The target is subunit IIA of a PTS lactose/cellobiose transporter from Lentilactobacillus. The site is a largely helical surface that carries both nonpolar and charged side chains.

Target sequence: MKDAELNQISMTMLSQAGKAKKNIQEALVVMEQSEADADRVAEYLGNAHEALVEAHKAQNRAIKHSDTLTYSLLFTHAQDTLMNTEEGLFLVQHFIKIINNKLK

Starting minibinder, 75 residues: MSRDLESALDDIGRVFEIFLDKFAYRFDRLKSTIGSDDPARARVVQHKEERYRLSMILFRRIYDLFVRRLRRRAA

Modelled complex:
């Protein structure tokens, strides 16, 4: 895989992970309000999920060429950023599920 | 505090502790696989340490928000 293509994939991953993180943060802002709008929260978390799907599609393009992949600091950073953002989304969704199951 | 609230706080606390332990374990493994013999690789480790710290701040904010939300619902 050419270095320019790997850089483009990495930047796409970072852009989409950043979009997901922003949407997670907006969902948290909504949830801090006394009468949180559940539809608004679900919309932001859905947007975050869709951005992560796009980031994974980009990552899969790089993985298809795994035999020719060399160590890339930018790609490694993008992968870590993507994984950390996914863990943040998972944590938020899991906590919402606990609250809805225990306090309804 | 109701039993449902106490149970929810316990569950959130347990999940968060397990989550943090797994995240710290993965970070330690990642750091050890990069090594530090090369100045460029040393900069990668430094960036990952900074990102780890920022991620921990975010995860803590998420935890604190949900604890506050639970207590508001119970009040």
């Amino acid at each position: 895989m050419k270095d320019a293509e790997l850089n483009q994939i990495s930047m796409t991953m970072l852009s989409q992970a950043g979009k997901a993180k922003k949407n997670i943060q907006e969902a948290l802002v909504v949830m801090e309000q006394s009468e949180a709008d559940a539809d608004r929260v679900a919309e932001y978390l859905g947007n975050a999920h869709e951005a992560l799907v796009e980031a994974h599609k980009a990552q899969n393009r790089a993985i298809k060429h795994s035999d020719t992949l060399t160590y890339s600091l930018l790609f490694t950073h993008a992968q870590d950023t993507l994984m950390n953002t996914e863990e943040g989304l998972f944590l938020v969704q899991h906590f919402i599920k606990i609250i809805n199951n225990k306090l309804k | 505090m109701s039993r449902d609230l106490e149970s929810a706080l316990d569950d959130i606390g347990r999940v968060f502790e397990i989550f943090l332990d797994k995240f710290a374990y993965r970070f330690d493994r990642l750091k050890s696989t990069i090594g530090s013999d090369d100045p460029a690789r040393a900069r990668v480790v430094q960036h990952k340490e900074e990102r780890y710290r920022l991620s921990m701040i975010l995860f803590r904010r998420i935890y604190d928000l949900f604890v506050r939300r639970l207590r508001r619902r119970a009040a």

All structures are modeled, and every effect on binding is a prediction drawn from them, not a measurement. Each mutant carries substitutions in the binder and is compared with the incumbent, the best design so far.

The first mutant is Arg26→Glu + Arg51→Lys. Arg26 lies against target Met83 and pairs with target Glu87, while Arg51 rests on target His77. The change is predicted to be harmless, but is not kept. Lys51 still meets the histidine, and Glu26 has no lasting partner, suggesting that the salt bridge is dispensable here.

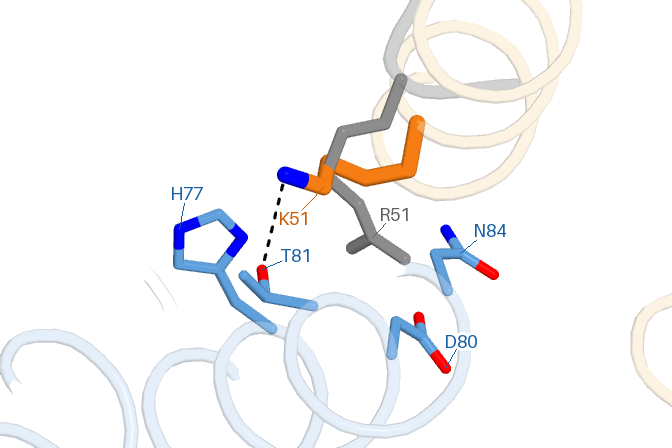
Arg51→Lys beside target His77 and Asp80, with the old side chain gray, the new one orange and target residues blue. Dashes in these pictures mark polar contacts in a single prediction; a bond that most other predictions lack is treated as absent in the text.

In Val15→Ser + Phe66→Met, the original valine touches target His94, Phe95 and Ile98, and the phenylalanine sits among target Met31, Val92, Phe95, Ile96 and Ile99. The mutant comes out about level in the prediction, so the incumbent stays. Ser15 hydrogen-bonds to target His94, and Met66 still reaches target Met31, Phe95 and Ile99, perhaps preserving enough nonpolar coverage.

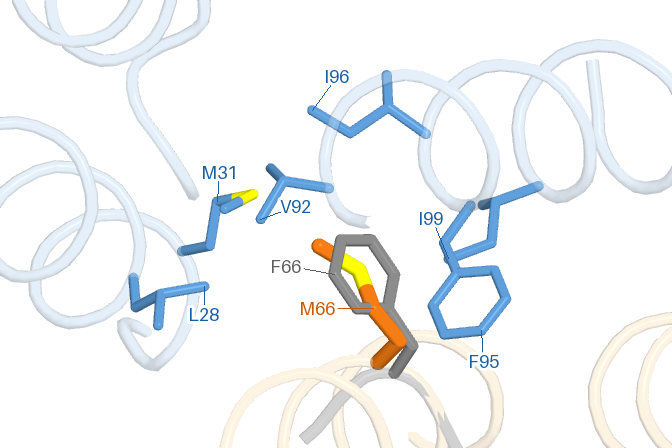
Phe66→Met among target Met31, Val92, Phe95 and Ile99.

Val44→Ile + Arg51→Lys alters a valine that grazes target Tyr71 and the arginine on target His77. It is expected neither to help nor to hurt, and is set aside. The larger Ile44 settles against the tyrosine while Lys51 only skims the surface, small shifts that may cancel.

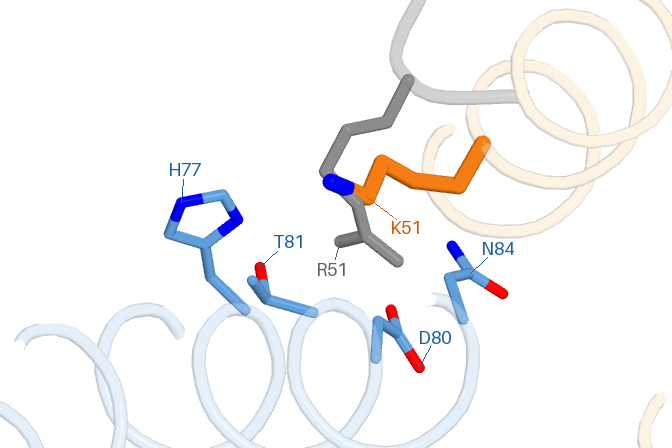
Arg51→Lys near target His77, Asp80, Thr81 and Asn84.

Phe19→Tyr + Arg26→Phe changes a ring lying on target Glu87 and Leu91, together with the arginine at target Met83 and Glu87. The pair is predicted to impair binding and is dropped. The binder cannot be placed reliably, so contacts offer no explanation.

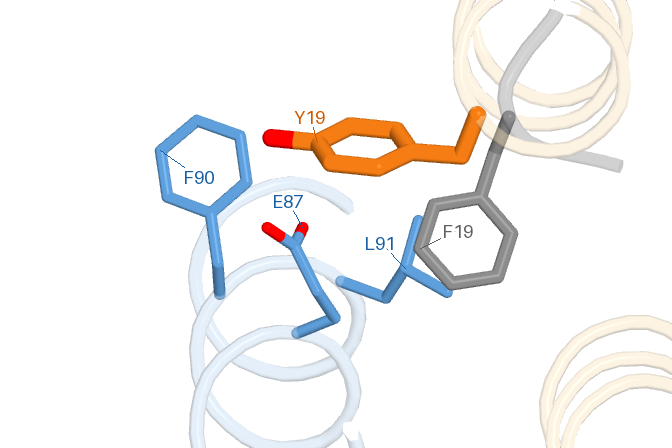
Phe19→Tyr with target Glu87, Phe90 and Leu91.

In Leu30→Phe + Ile62→Arg, the leucine has no regular partner, whereas the isoleucine nestles against target Leu91, Val92 and Phe95. This mutant comes out behind in the prediction. Its placement is uncertain, although burying a charge among those nonpolar side chains would plausibly be costly.

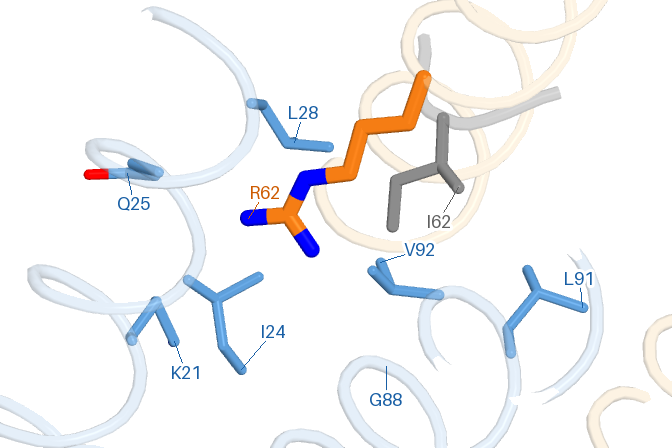
Ile62→Arg laid onto the earlier design's pose, near target Leu28, Leu91 and Val92.

Phe23→His + Thr33→Gln replaces a ring that brushes target Asn84 and a threonine with no persistent contact. It is predicted to improve binding greatly and becomes the incumbent. His23 hydrogen-bonds to target Glu87, while Gln33 remains unengaged. A polar ring probably suits this carboxylate better than a phenyl ring does, though neither substitution is tested alone.

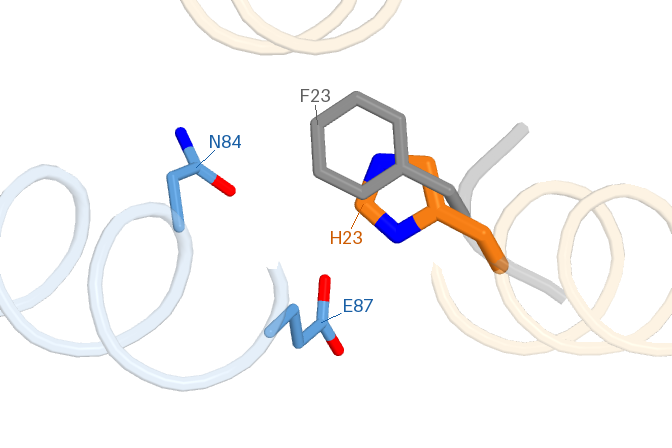
Phe23→His beside target Asn84 and Glu87.

Next is Arg51→Glu + Ser55→Gly. Arg51 now lies against target His77 and Asp80, and Ser55 against target Asn84. The pair is expected to help and is carried forward. Glu51 keeps both neighbors, hydrogen-bonds to target His77 and makes a backbone hydrogen bond with target Asn84, which Gly55 scarcely reaches. The new bonds may outweigh repulsion from the nearby aspartate, but the room left by glycine could also matter.

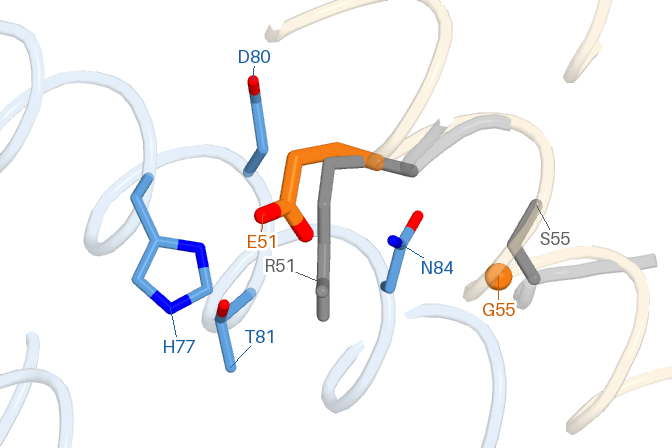
Arg51→Glu + Ser55→Gly with target His77, Asp80 and Asn84.

Arg26→Phe + Arg68→Glu exchanges one arginine resting on target Met83 and another salt-bridged to target Glu32. Predicted to destabilize the complex, it is discarded. Neither new side chain holds a contact, and binder Ala40 parts from target Tyr71. Reversing the charge opposite the target's glutamate is one likely cost.

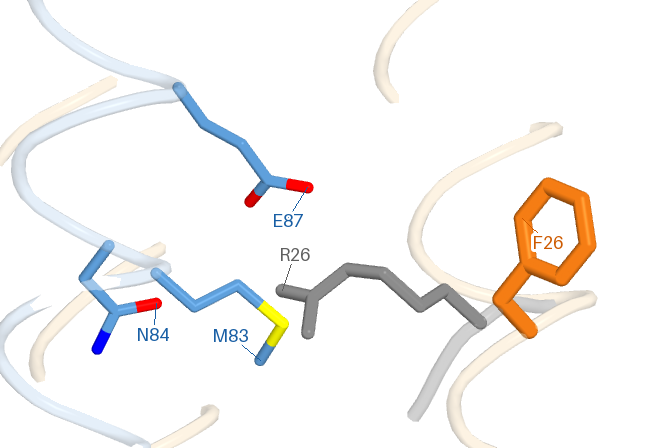
Arg26→Phe near target Met83, Asn84 and Glu87.

Asp11→Asn neutralizes a side chain that touches target Ile98 and pairs with target Lys102. The substitution is predicted to be harmful. Asn11 stays on the isoleucine but loses the salt bridge, and binder Ser7 no longer leans on the lysine. Since the amide and the acid are close in size, charge appears to be what matters.

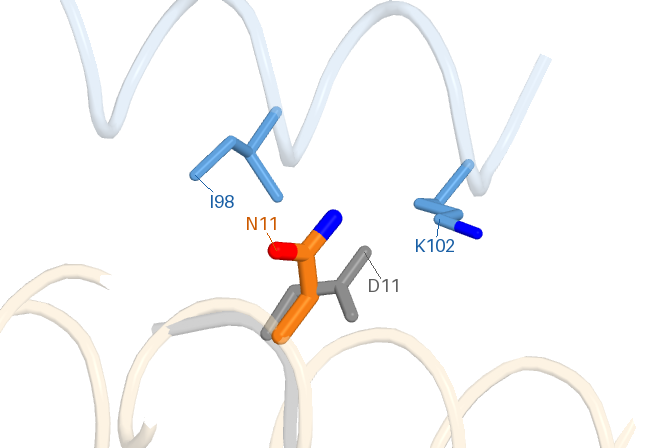
Asp11→Asn beside target Ile98 and Lys102.

Phe59→Leu acts on a ring lying over target Asn84, Glu87 and Gly88. The mutant comes out ahead in the prediction and takes over as incumbent. Leu59 meets target Glu87 and Leu91. Nearby, binder Phe19 trades target Glu87 for His94, and binder Arg26 gains a hydrogen bond to target Asn84. A smaller nonpolar side chain may let the helices seat more comfortably.

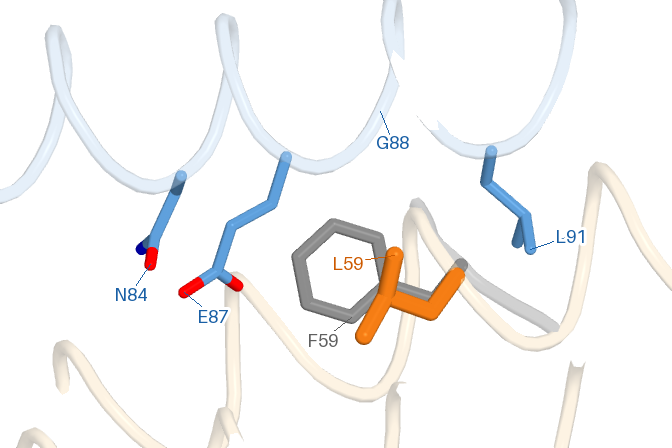
Phe59→Leu with target Asn84, Glu87, Gly88 and Leu91.

Phe19→Ile + Phe27→Met replaces two rings, the first against target Phe90, Leu91 and His94, the second against target Asp80. It is expected to hurt badly. Ile19 retains only the leucine, and Met27 finds no stable partner. The short, branched isoleucine probably cannot span the same surface, though both losses may contribute.

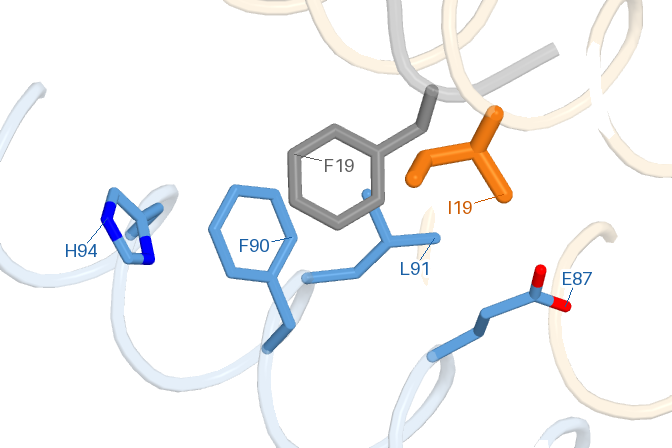
Phe19→Ile near target Phe90, Leu91 and His94.

In Leu5→Val + Gly35→Pro, the leucine touches target Leu103, and the loop glycine has no regular contact. The pair is predicted to be harmless, and the incumbent stands. Val5 keeps the same partner and Pro35 gains none, suggesting some tolerance at both positions.

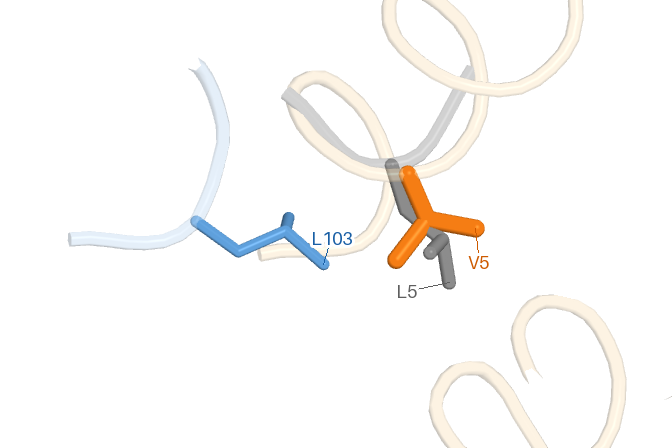
Leu5→Val beside target Leu103.

Ile12→Leu + Lys48→Arg changes an isoleucine on target Phe95 and Ile98 and a lysine paired with target Asp80. In the prediction it falls behind. Both replacements keep those partners, and Arg48 adds target Thr76. However, binder Leu5 and Ala8 leave target Leu103, and binder Phe27 leaves target Asp80. The local contacts do not explain the result, which may reflect a shift in overall fit.

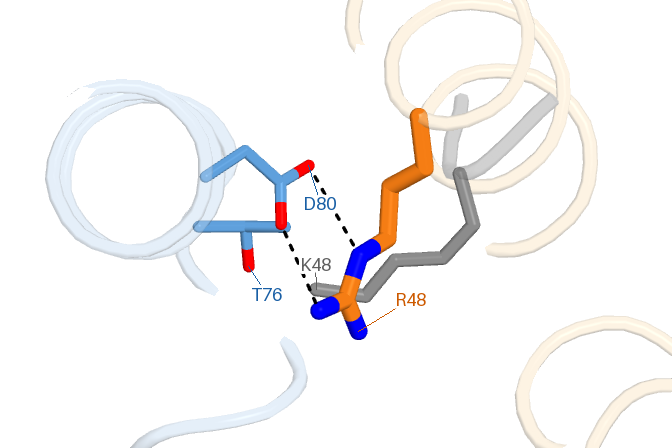
Lys48→Arg with target Thr76 and Asp80.

Phe19→Leu + Glu51→Asp alters the ring spanning target Phe90, Leu91 and His94 and the glutamate at target His77, Asp80 and Asn84. Binding is predicted to be severely impaired. Leu19 touches only target Leu91, and Asp51 only target His77, to which it still hydrogen-bonds. Both replacements seem to lack reach.

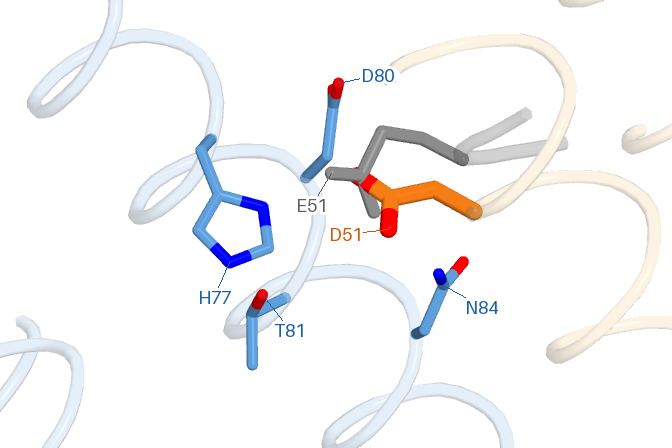
Glu51→Asp near target His77, Asp80 and Asn84.

In Leu30→Ile + Phe66→Val, the leucine just brushes target Asp80, while the phenylalanine covers target Met31, Val92, Phe95, Ile96 and Ile99. The combination is predicted to be harmful. Ile30 holds no contact, and Val66 keeps only target Phe95. Unlike the longer methionine tolerated earlier, valine is probably too small for this patch.

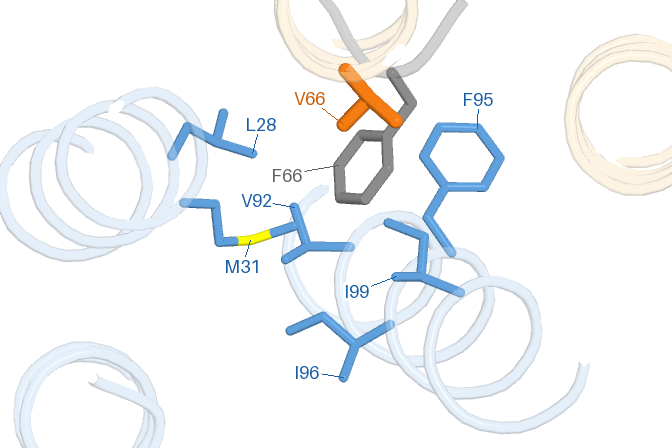
Phe66→Val among target Met31, Val92, Phe95, Ile96 and Ile99.

Phe19→Trp + Leu59→Gly changes the ring on target Phe90, Leu91 and His94 and the leucine on target Glu87 and Leu91. It is predicted to destabilize the complex strongly. Trp19 lies on target Glu87 and Leu91, having lost both aromatic partners, and Gly59 hardly reaches target Leu91. The larger ring may fit poorly, and glycine may leave a gap or loosen its helix.

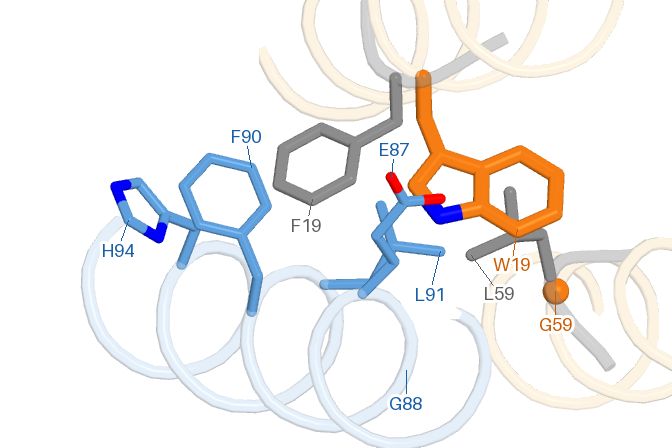
Phe19→Trp + Leu59→Gly with target Glu87, Phe90, Leu91 and His94.

The best design carries Phe23→His + Thr33→Gln + Arg51→Glu + Ser55→Gly + Phe59→Leu. It comes out far ahead of the start in the prediction, with a confidently modeled interface.

Final sequence: MSRDLESALDDIGRVFEIFLDKHAYRFDRLKSQIGSDDPARARVVQHKEEEYRLGMILLRRIYDLFVRRLRRRAA

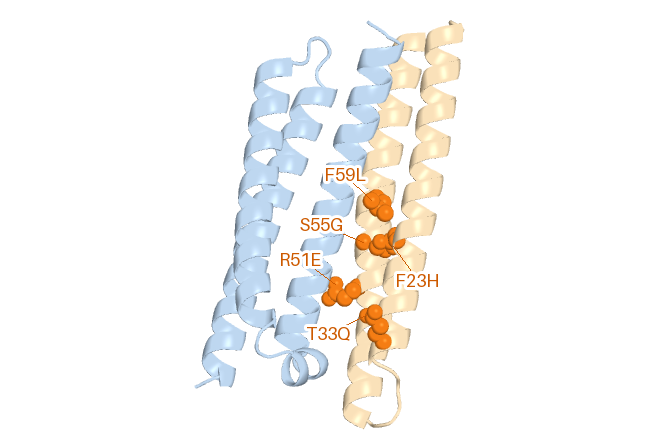
The final complex, with the target pale blue, the binder pale orange and side chains that differ from the start as orange spheres.

The predictions favor a binder whose two helices cover the nonpolar surface around target Leu91, Phe95 and Ile99, using binder Ile12, Phe19, Leu59, Ile62 and Phe66. Size appears to matter: binder position 59 does better with leucine than phenylalanine, and position 66 suits a large nonpolar residue, either phenylalanine or methionine. Phe19 seems worth keeping, since every mutant that replaces it falls behind, although each also carries a second substitution.

Around this core, the predictions favor matched polar partners. The clearest is binder Asp11 opposite target Lys102. Paired substitutions lend less direct support to binder His23 at target Glu87, binder Glu51 at target His77 (together with binder Gly55), and binder Arg68 at target Glu32. They argue against removing the charge at binder position 11 and, less certainly, against glycine at 59, arginine at 62, valine at 66 and glutamate at 68.